The target surface covered by the binder consists of an extended strand near the N-terminus, a neighbouring patch of helices and a short loop that follows one of them. It belongs to the insertion element IS150 protein InsJ-like helix-turn-helix domain-containing protein from Coriobacteriaceae. The binder is a nanobody (VHH) of 120 residues.

Target sequence: MSEATRTRTHAPEVRQRAVEILQEGVGHRALAAELGIPQATARQWARAYAVGGADAVLNAGSHHHTYSYDVKLAVVKDRLENGLTVREAMIKHKIPSESSVKAWCRQYRESGEAALVDKPRGRKPRVKKAE

Starting nanobody sequence: QVQLQESGGGLVQAGGSLRLSCAASGSTSGILSMGWYRQAPGKQRELVAAINKDGNEAYANSVKGRFTISRDNAANTVYLQMNSLKPEDTAVYYCNVKKYEGGGIITEYWGQGTQVTVSS

Backbone model:
Amino acid sequence: MSEATRTRTHAPEVRQRAVEILQEGVGHRALAAELGIPQATARQWARAYAVGGADAVLNAGSHHHTYSYDVKLAVVKDRLENGLTVREAMIKHKIPSESSVKAWCRQYRESGEAALVDKPRGRKPRVKKAE
Amino acid sequence: QVQLQESGGGLVQAGGSLRLSCAASGSTSGILSMGWYRQAPGKQRELVAAINKDGNEAYANSVKGRFTISRDNAANTVYLQMNSLKPEDTAVYYCNVKKYEGGGIITEYWGQGTQVTVSS
């Protein structure tokens, strides 16, 4: 009789198994095969591991980090002015979240440096009235 | 629901070969990974080999070069060719299937296990 278990791909036990596999130097394709997860997810975790080690895989998406304006600006400048890739900027500045780096760059391109300042009331779309 | 049918285990002398088979039936759409784990008495269950729909393979270091995994996608069947068997390979071998349900859900199925015994 077959035994069945349902698990979220991003569950702690799946992430822990991923860390164990990645510690052995396994690439994302073999990781995907062993974990039975989409190759894109395995690639994301392998990249997170390369940037921030086990902690980056185990805690990705569950951390709410507040980064200073200066850190965000340095990351954005490295991306947009100094030619670093998103991955390179993550490694240099120890930012475990690829989505954060991408969001800061998008915010900066849309609204300049002011977009990187923390807002106490959360993120409302900035609306300009034409007059 | 996926049902798994394992076959091919048994007793063999060191240096011998065995071929394990595991056929999946039922709701097999979405199976991404098939393979085997093994558990020897007093030890934790460990990966032996796995293969996914894209043909990517994973092996435990202890079996690389001796074991080969393959998959017949049309039959939803996975095979493990075990060559140059050692007494250390003695264990219950469990077929394992991982089905991706979408929405970030994995359903993992286990077979009942087949004994492989390698005599010295």
């Amino acid at each position: 009789m077959s035994e069945a278990t349902r698990t979220r791909t991003h569950a702690p036990e799946v992430r822990q198994r991923a860390v164990e596999i990645l510690q052995e130097g396994v690439g994302h394709r073999a990781l995907a095969a062993e974990l039975g997860i989409p190759q894109a997810t395995a690639r994301q975790w392998a990249r997170a591991y390369a940037v921030g080690g086990a902690d980056a895989v185990l805690n990705a998406g569950s951390h709410h980090h507040t980064y200073s304006y200066d850190v965000k600006l340095a990351v954005v400048k490295d991306r947009l002015e100094n030619g670093l890739t998103v991955r390179e900027a993550m490694i240099k500045h120890k930012i475990p979240s690829e989505s954060s780096v991408k969001a800061w760059c998008r915010q900066y391109r849309e609204s300049g440096e002011a977009a990187l300042v923390d807002k106490p009331r959360g993120r409302k779309p900035r609306v300009k009235k034409a007059e | 629901q996926v049902q798994l049918q394992e076959s091919g285990g048994g007793l063999v002398q060191a240096g011998g070969s065995l071929r394990l088979s595991c056929a999946a039936s039922g709701s097999t759409s979405g199976i991404l990974s098939m393979g085997w784990y093994r558990q020897a008495p007093g030890k934790q269950r460990e990966l032996v080999a796995a293969i996914n729909k894209d043909g990517n393979e994973a092996y435990a270091n202890s079996v690389k070069g001796r074991f080969t995994i393959s998959r017949d996608n049309a039959a939803n069947t996975v095979y493990l060719q075990m060559n140059s068997l050692k007494p250390e390979d003695t264990a219950v071998y469990y077929c394992n299937v991982k089905k991706y349900e979408g929405g970030g859900i994995i359903t993992e199925y286990w077979g009942q296990g087949t004994q492989v015994t390698v005599s010295s």

Numbering runs sequentially along each chain and follows no antibody scheme. On the target, the strand spans Glu3 to Arg8 and leads into Thr9, the helical patch includes Val14, Arg29, Ala30 and Ala32 to Leu35, and the loop comprises Gly36, Ile37 and Pro38. However plausible, all structures and binding effects here are computed predictions, not measurements.

Each variant is made from, and compared with, the best design so far, called the reference. The first reference is the starting nanobody, which cannot be placed on the target with confidence.

## Variant 1: A50Y/I105Q

With A50Y/I105Q, the modelled complex seems more loosely bound. The substitutions put a large aromatic ring in CDR2 and exchange a hydrophobic CDR3 side chain for a polar amide. Neither design has a reliable binding geometry, so contacts cannot explain the result, and the two effects cannot be separated. The starting design remains the reference.

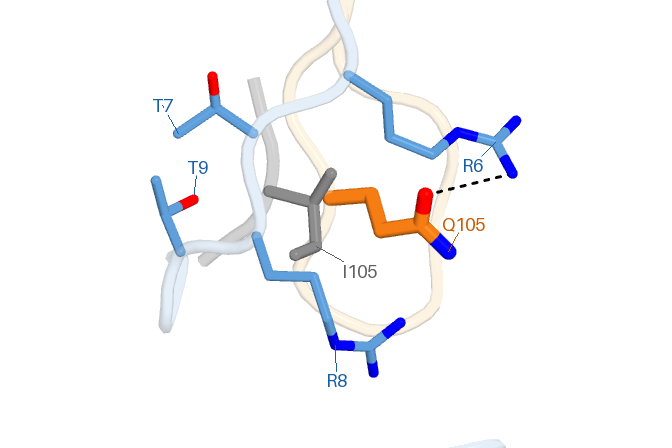
I105Q near target Arg6 to Thr9, with the old binder laid onto the new pose, the old side chain in gray, the new one in orange and target residues in blue. Each close-up shows one of several predicted models, with close polar atoms joined by dashes; the text goes by what most predictions agree on, which may be fewer bonds.

## Variant 2: A58Y

The predicted binding verdict for A58Y in the binder: worsened. Tyrosine offers much more surface than alanine at this CDR2 position, but the nanobody's placement stays uncertain and no target partner can be assigned to either side chain. Ala58 is kept.

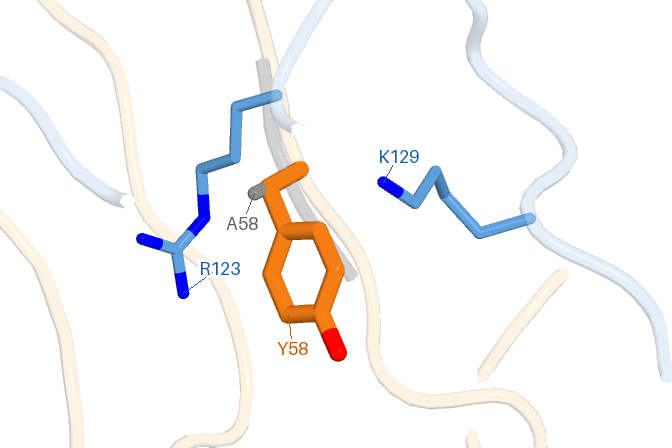
A58Y with target Arg123 and Lys129, the old binder laid onto the new pose.

## Variant 3: N56Q/E108R

The computed annotation for N56Q/E108R is affinity-reducing. One substitution lengthens a CDR2 amide by a methylene group, and the other reverses a charge in CDR3. There is no dependable interface before or after from which to read a cause. Both are dropped.

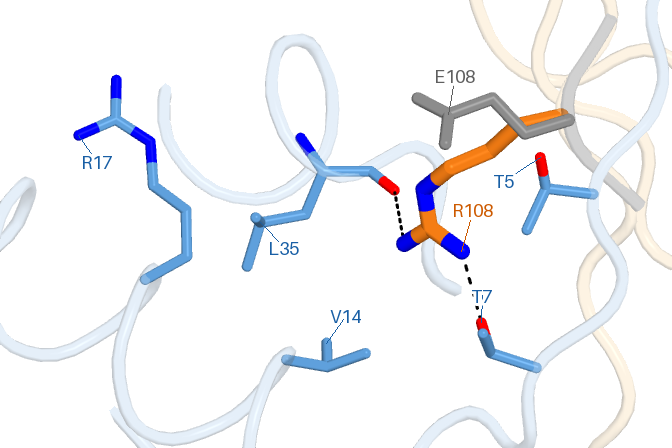
E108R with target Thr5, Thr7, Val14, Arg17 and Leu35.

## Variant 4: Y100E/T107S

With Y100E/T107S, the complex is predicted to be more loosely bound. CDR3 trades an aromatic ring for a carboxylate at position 100 and loses a methyl group at position 107. How the nanobody docks is still unresolved, leaving the decline unexplained. The reference is unchanged.

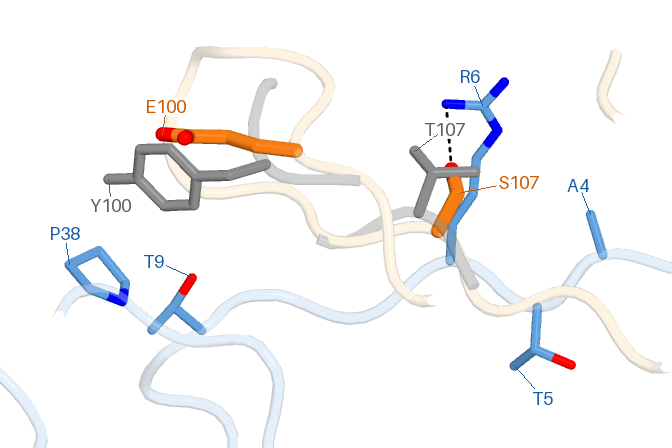
Y100E/T107S with target Ala4, Thr5, Arg6, Thr9 and Pro38.

## Variant 5: A58R/T107Y

For A58R/T107Y, the verdict is that predicted binding worsens. A long, positively charged side chain enters CDR2 and an aromatic one enters CDR3. The added bulk brings no well-defined complex, so there are no contacts to compare, and neither substitution is carried forward.

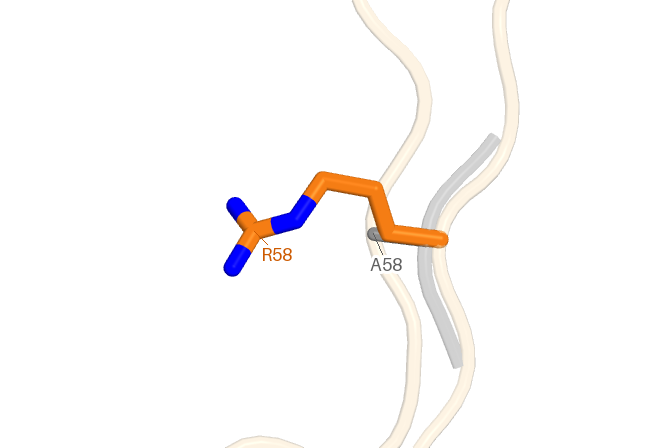
A58R, with the old binder laid onto the new pose and no target residue near enough to draw.

## Variant 6: A50V

A50V is annotated as affinity-reducing in the prediction. Valine is a much smaller addition to CDR2 than the tyrosine of variant 1, and here it comes alone. The position may prefer a small side chain, though without a trustworthy placement that is a weak inference. The starting design is still the reference.

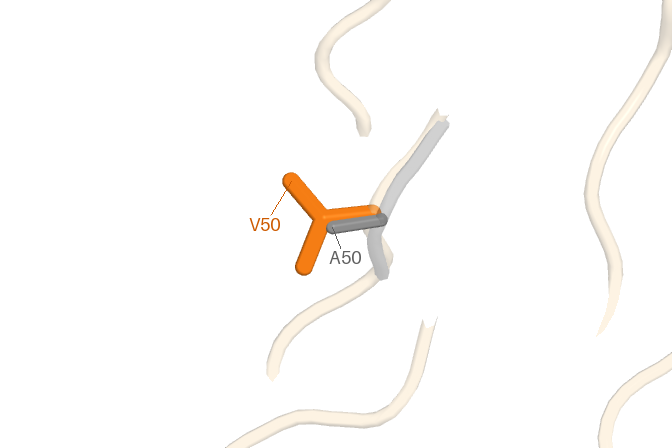
A50V, with the old binder laid onto the new pose and no target residue within drawing range.

## Variant 7: G102P/I105W

With G102P/I105W, the modelled complex seems far more tightly bound. Both substitutions lie in CDR3, where Gly102 and Ile105 had no assignable partners, and the nanobody now takes up a defined position. Its Trp105 lies against Arg6, Thr7 and Arg8 of the target strand, while its Pro102 makes no lasting contact with the target.

A broad indole ring suits this stretch, since it can cover both backbone and the long aliphatic portions of arginine side chains. Proline may help indirectly, by restricting a loop that glycine leaves flexible. Neither substitution is tested alone, so the gain belongs to the pair. This variant becomes the reference.

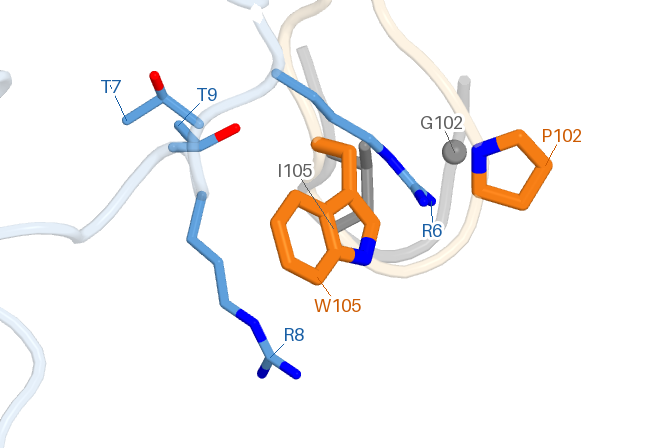
G102P/I105W with target Arg6, Thr7, Arg8 and Thr9.

## Variant 8: Y100L

The predicted binding verdict for Y100L: worsened. In the reference, Tyr100 of CDR3 rests against target Thr9 and Pro38, spanning the end of the strand and the loop. Leucine retains only Pro38, and binder Ile106 also loses its contact with target Ile37. The longer, flatter ring probably fills this space better and may support the packing nearby. Tyr100 stays.

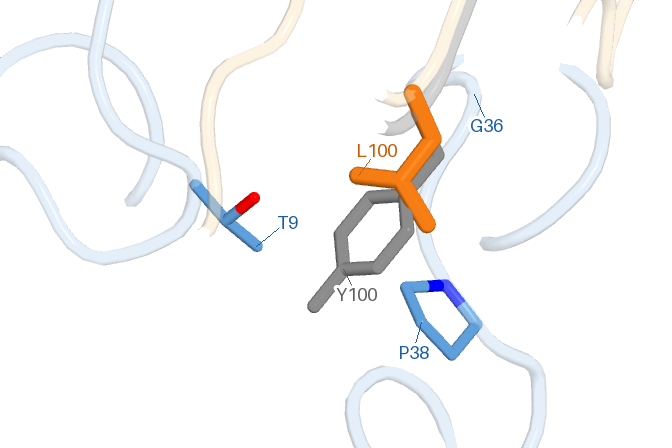
Y100L with target Thr9, Gly36 and Pro38.

## Variant 9: S33D/E108D

The computed annotation for S33D/E108D is strongly affinity-reducing. In the reference, Ser33 of CDR1 hydrogen-bonds to the backbone of target Ala33, and Glu108 of CDR3 pairs its backbone with that of target Thr5. After the substitutions, the nanobody can no longer be placed reliably.

Aspartate cannot donate a hydrogen bond as serine does, and its charge may be unwelcome beside the carbonyls at the end of a target helix. That is a plausible cause, but the shorter acid at binder position 108 may also contribute. Both substitutions are discarded.

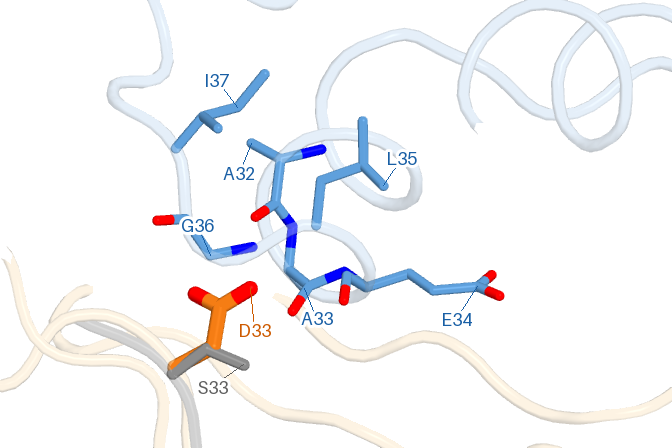
S33D with target Ala32 to Ile37, the variant laid onto the earlier design's pose.

## Variant 10: L32N

With L32N, the complex is predicted to be more tightly bound. Leu32 in CDR1 lies against Gly36, Ile37 and Pro38 of the target loop. Asparagine keeps only the Gly36 contact, but adds a hydrogen bond to that residue's backbone.

Glycine leaves its main chain accessible, and an amide of about leucine's size is well suited to engage it. A directed polar bond appears to be worth more here than broader hydrophobic contact. L32N joins G102P/I105W in the new reference.

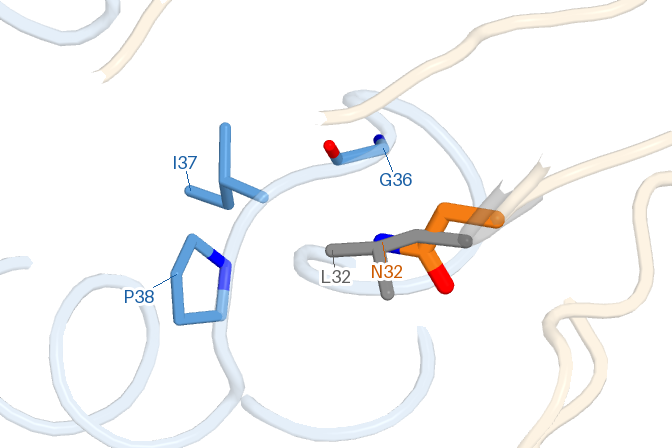
L32N with target Gly36, Ile37 and Pro38.

## Variant 11: D54G

For D54G, the verdict is that predicted binding holds about steady. Asp54 in CDR2 only grazes target Gln39, and glycine has no persistent contact at all. Removing the side chain and its charge makes little difference, as expected of a position at the rim of the interface. The reference keeps Asp54.

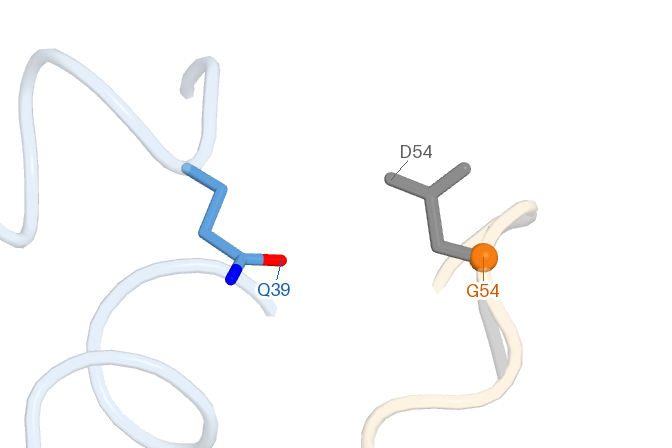
D54G with target Gln39.

## Variant 12: G104L/T107Y

G104L/T107Y is annotated as affinity-reducing in the prediction. In CDR3, Leu104 preserves the hydrogen bonds that the glycine backbone makes to target Thr9. Tyr107 settles against target Arg6, whereas threonine only brushes Ala4, Thr5 and Arg6.

The visible cost lies in CDR1, where Asn32 loses its bond to target Gly36. The extra bulk may shift how the nanobody sits, although which substitution is responsible is unknown. Neither is kept.

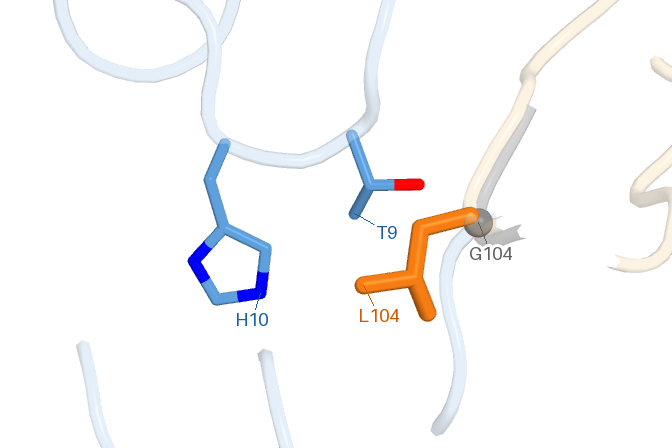
G104L with target Thr9 and His10.

## Variant 13: I106N/T107H

With I106N/T107H, the modelled complex seems far more loosely bound. Ile106 in CDR3 has a double role: its backbone pairs with target Thr7, and its side chain nestles among target Thr9, Val14 and Ile37. Asparagine preserves the pairing but loses that packing. Binder His107 makes closer contact with target Arg6 than threonine does.

Placing a polar amide at a largely hydrophobic patch is the likeliest cost, though a penalty from histidine cannot be excluded. The reference stands.

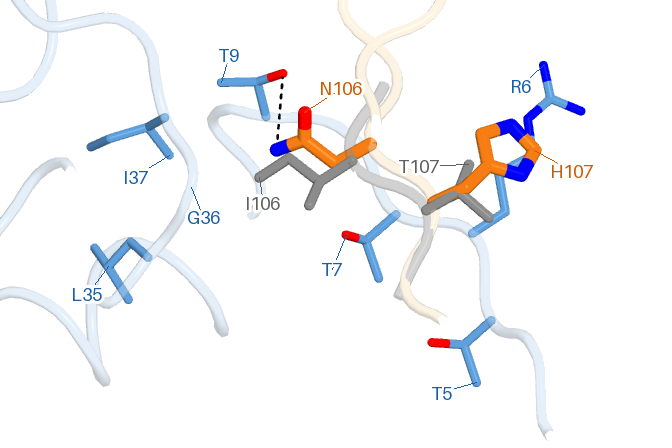
I106N/T107H with target Thr5 to Thr7, Thr9 and Leu35 to Ile37.

## Variant 14: I106T

The predicted binding verdict for I106T: worsened. Threonine is beta-branched like isoleucine, keeps the backbone bond with target Thr7 and adds a hydrogen bond to target Thr9. However, it gives up the packing against Thr9, Val14 and Ile37.

This isolates binder position 106 and supports the inference that its hydrophobic bulk matters. Trading packing for a hydrogen bond is favored at binder position 32, which faces exposed backbone, but apparently not against these nonpolar side chains. Ile106 is retained.

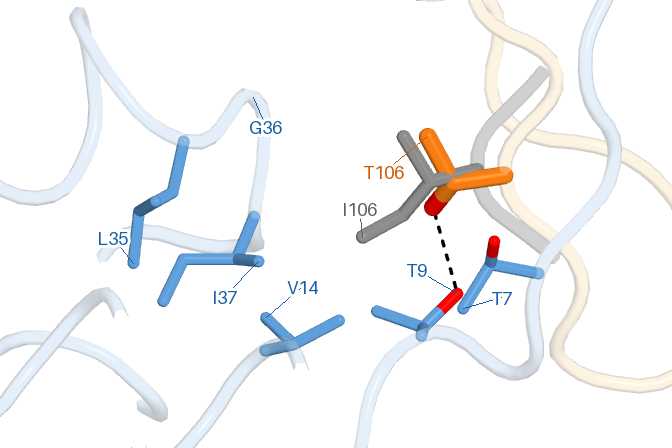
I106T with target Thr7, Thr9, Val14 and Leu35 to Ile37.

## Variant 15: A58E

The computed annotation for A58E is strongly affinity-reducing. Ala58 in CDR2 sits against Ala30 of the target helix. Glutamate maintains that contact and reaches target Val26 as well, but brings its carboxylate close to target Glu34. Repulsion between the like charges probably outweighs the added contact. The reference keeps alanine.

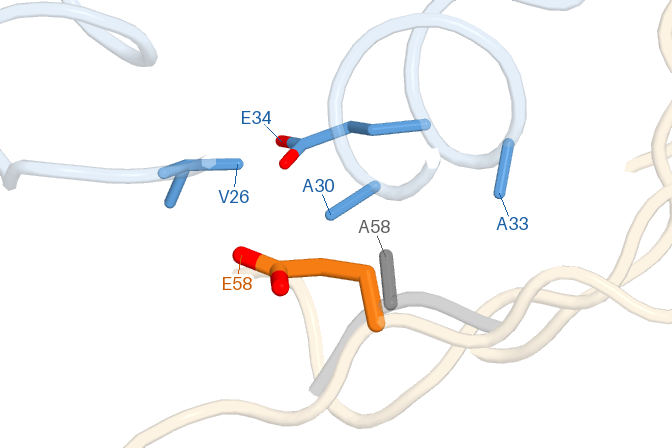
A58E with target Val26, Ala30, Ala33 and Glu34.

## Variant 16: W105G/E108R

With W105G/E108R, the complex is predicted to be far more loosely bound. Where Trp105 of CDR3 covers target Arg6 to Arg8, glycine only skims Thr7, Arg8 and Thr9. Binder Arg108 retains the backbone pairing with target Thr5. Elsewhere in the binder, Glu101 gains a contact with target Arg6, but Asn32 loses its bond to target Gly36 and Ile106 parts from target Val14.

Losing the indole and making the loop more flexible could explain this widespread loosening. The charge reversal may share the responsibility, since E108R is never tested alone. Neither substitution is adopted.

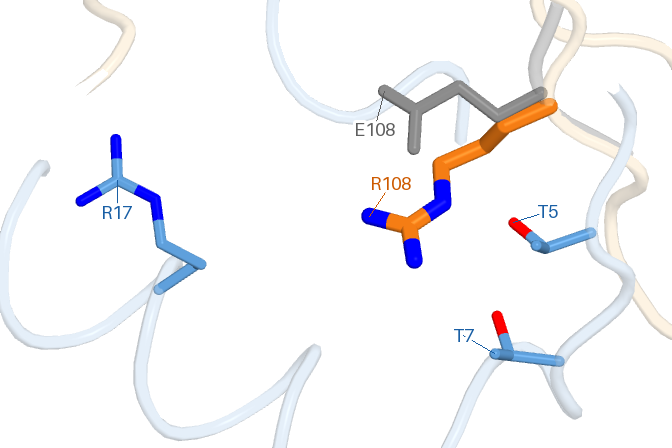
E108R with target Thr5, Thr7 and Arg17.

## The resulting design

The best design overall is variant 10, which carries L32N/G102P/I105W. It is predicted to bind far better than the starting nanobody, and its interface is modelled with confidence.

Final nanobody sequence: QVQLQESGGGLVQAGGSLRLSCAASGSTSGINSMGWYRQAPGKQRELVAAINKDGNEAYANSVKGRFTISRDNAANTVYLQMNSLKPEDTAVYYCNVKKYEPGGWITEYWGQGTQVTVSS

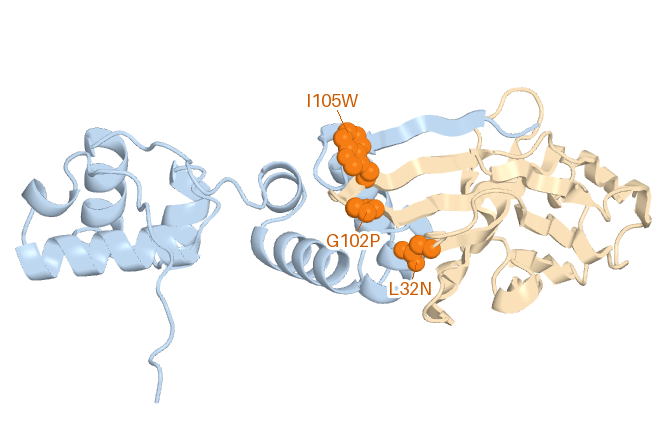
The whole final complex, with the target in pale blue, the binder in pale orange and the L32N/G102P/I105W side chains as orange spheres.

## What this target wants from a binder

The predictions favor a CDR3 that runs alongside the target's N-terminal strand, with the backbones of binder Gly104, Ile106 and Glu108 bonded to target Thr9, Thr7 and Thr5, respectively. Backbone pairing survives in several poorer variants, so side chains matter too. The preferred ones are a hydrophobic isoleucine at 106 against target Val14 and Ile37, a tyrosine at 100 against target Pro38, and a broad tryptophan at 105 over target Arg6 to Arg8, the last favored jointly with proline at 102.

Where the target helix turns into the loop, the models favor polar side chains that bond to backbone: binder Asn32, Ser33 and Lys98 engage target Gly36, Ala33 and Glu34, respectively. Along the helix, a small, uncharged Ala58 suits target Ala30. Binder Leu47, Asn52 and Asn56 also touch this helix, though their individual value is untested, while the Asp54 side chain appears dispensable.

The predictions disfavor an acid at binder position 58 near target Glu34, a polar residue at 106 and leucine in place of the ring at 100. They also count against G104L/T107Y, S33D/E108D and W105G/E108R, each judged only as a pair. An added contact is not expected to help if it brings like charges together or costs an established interaction elsewhere.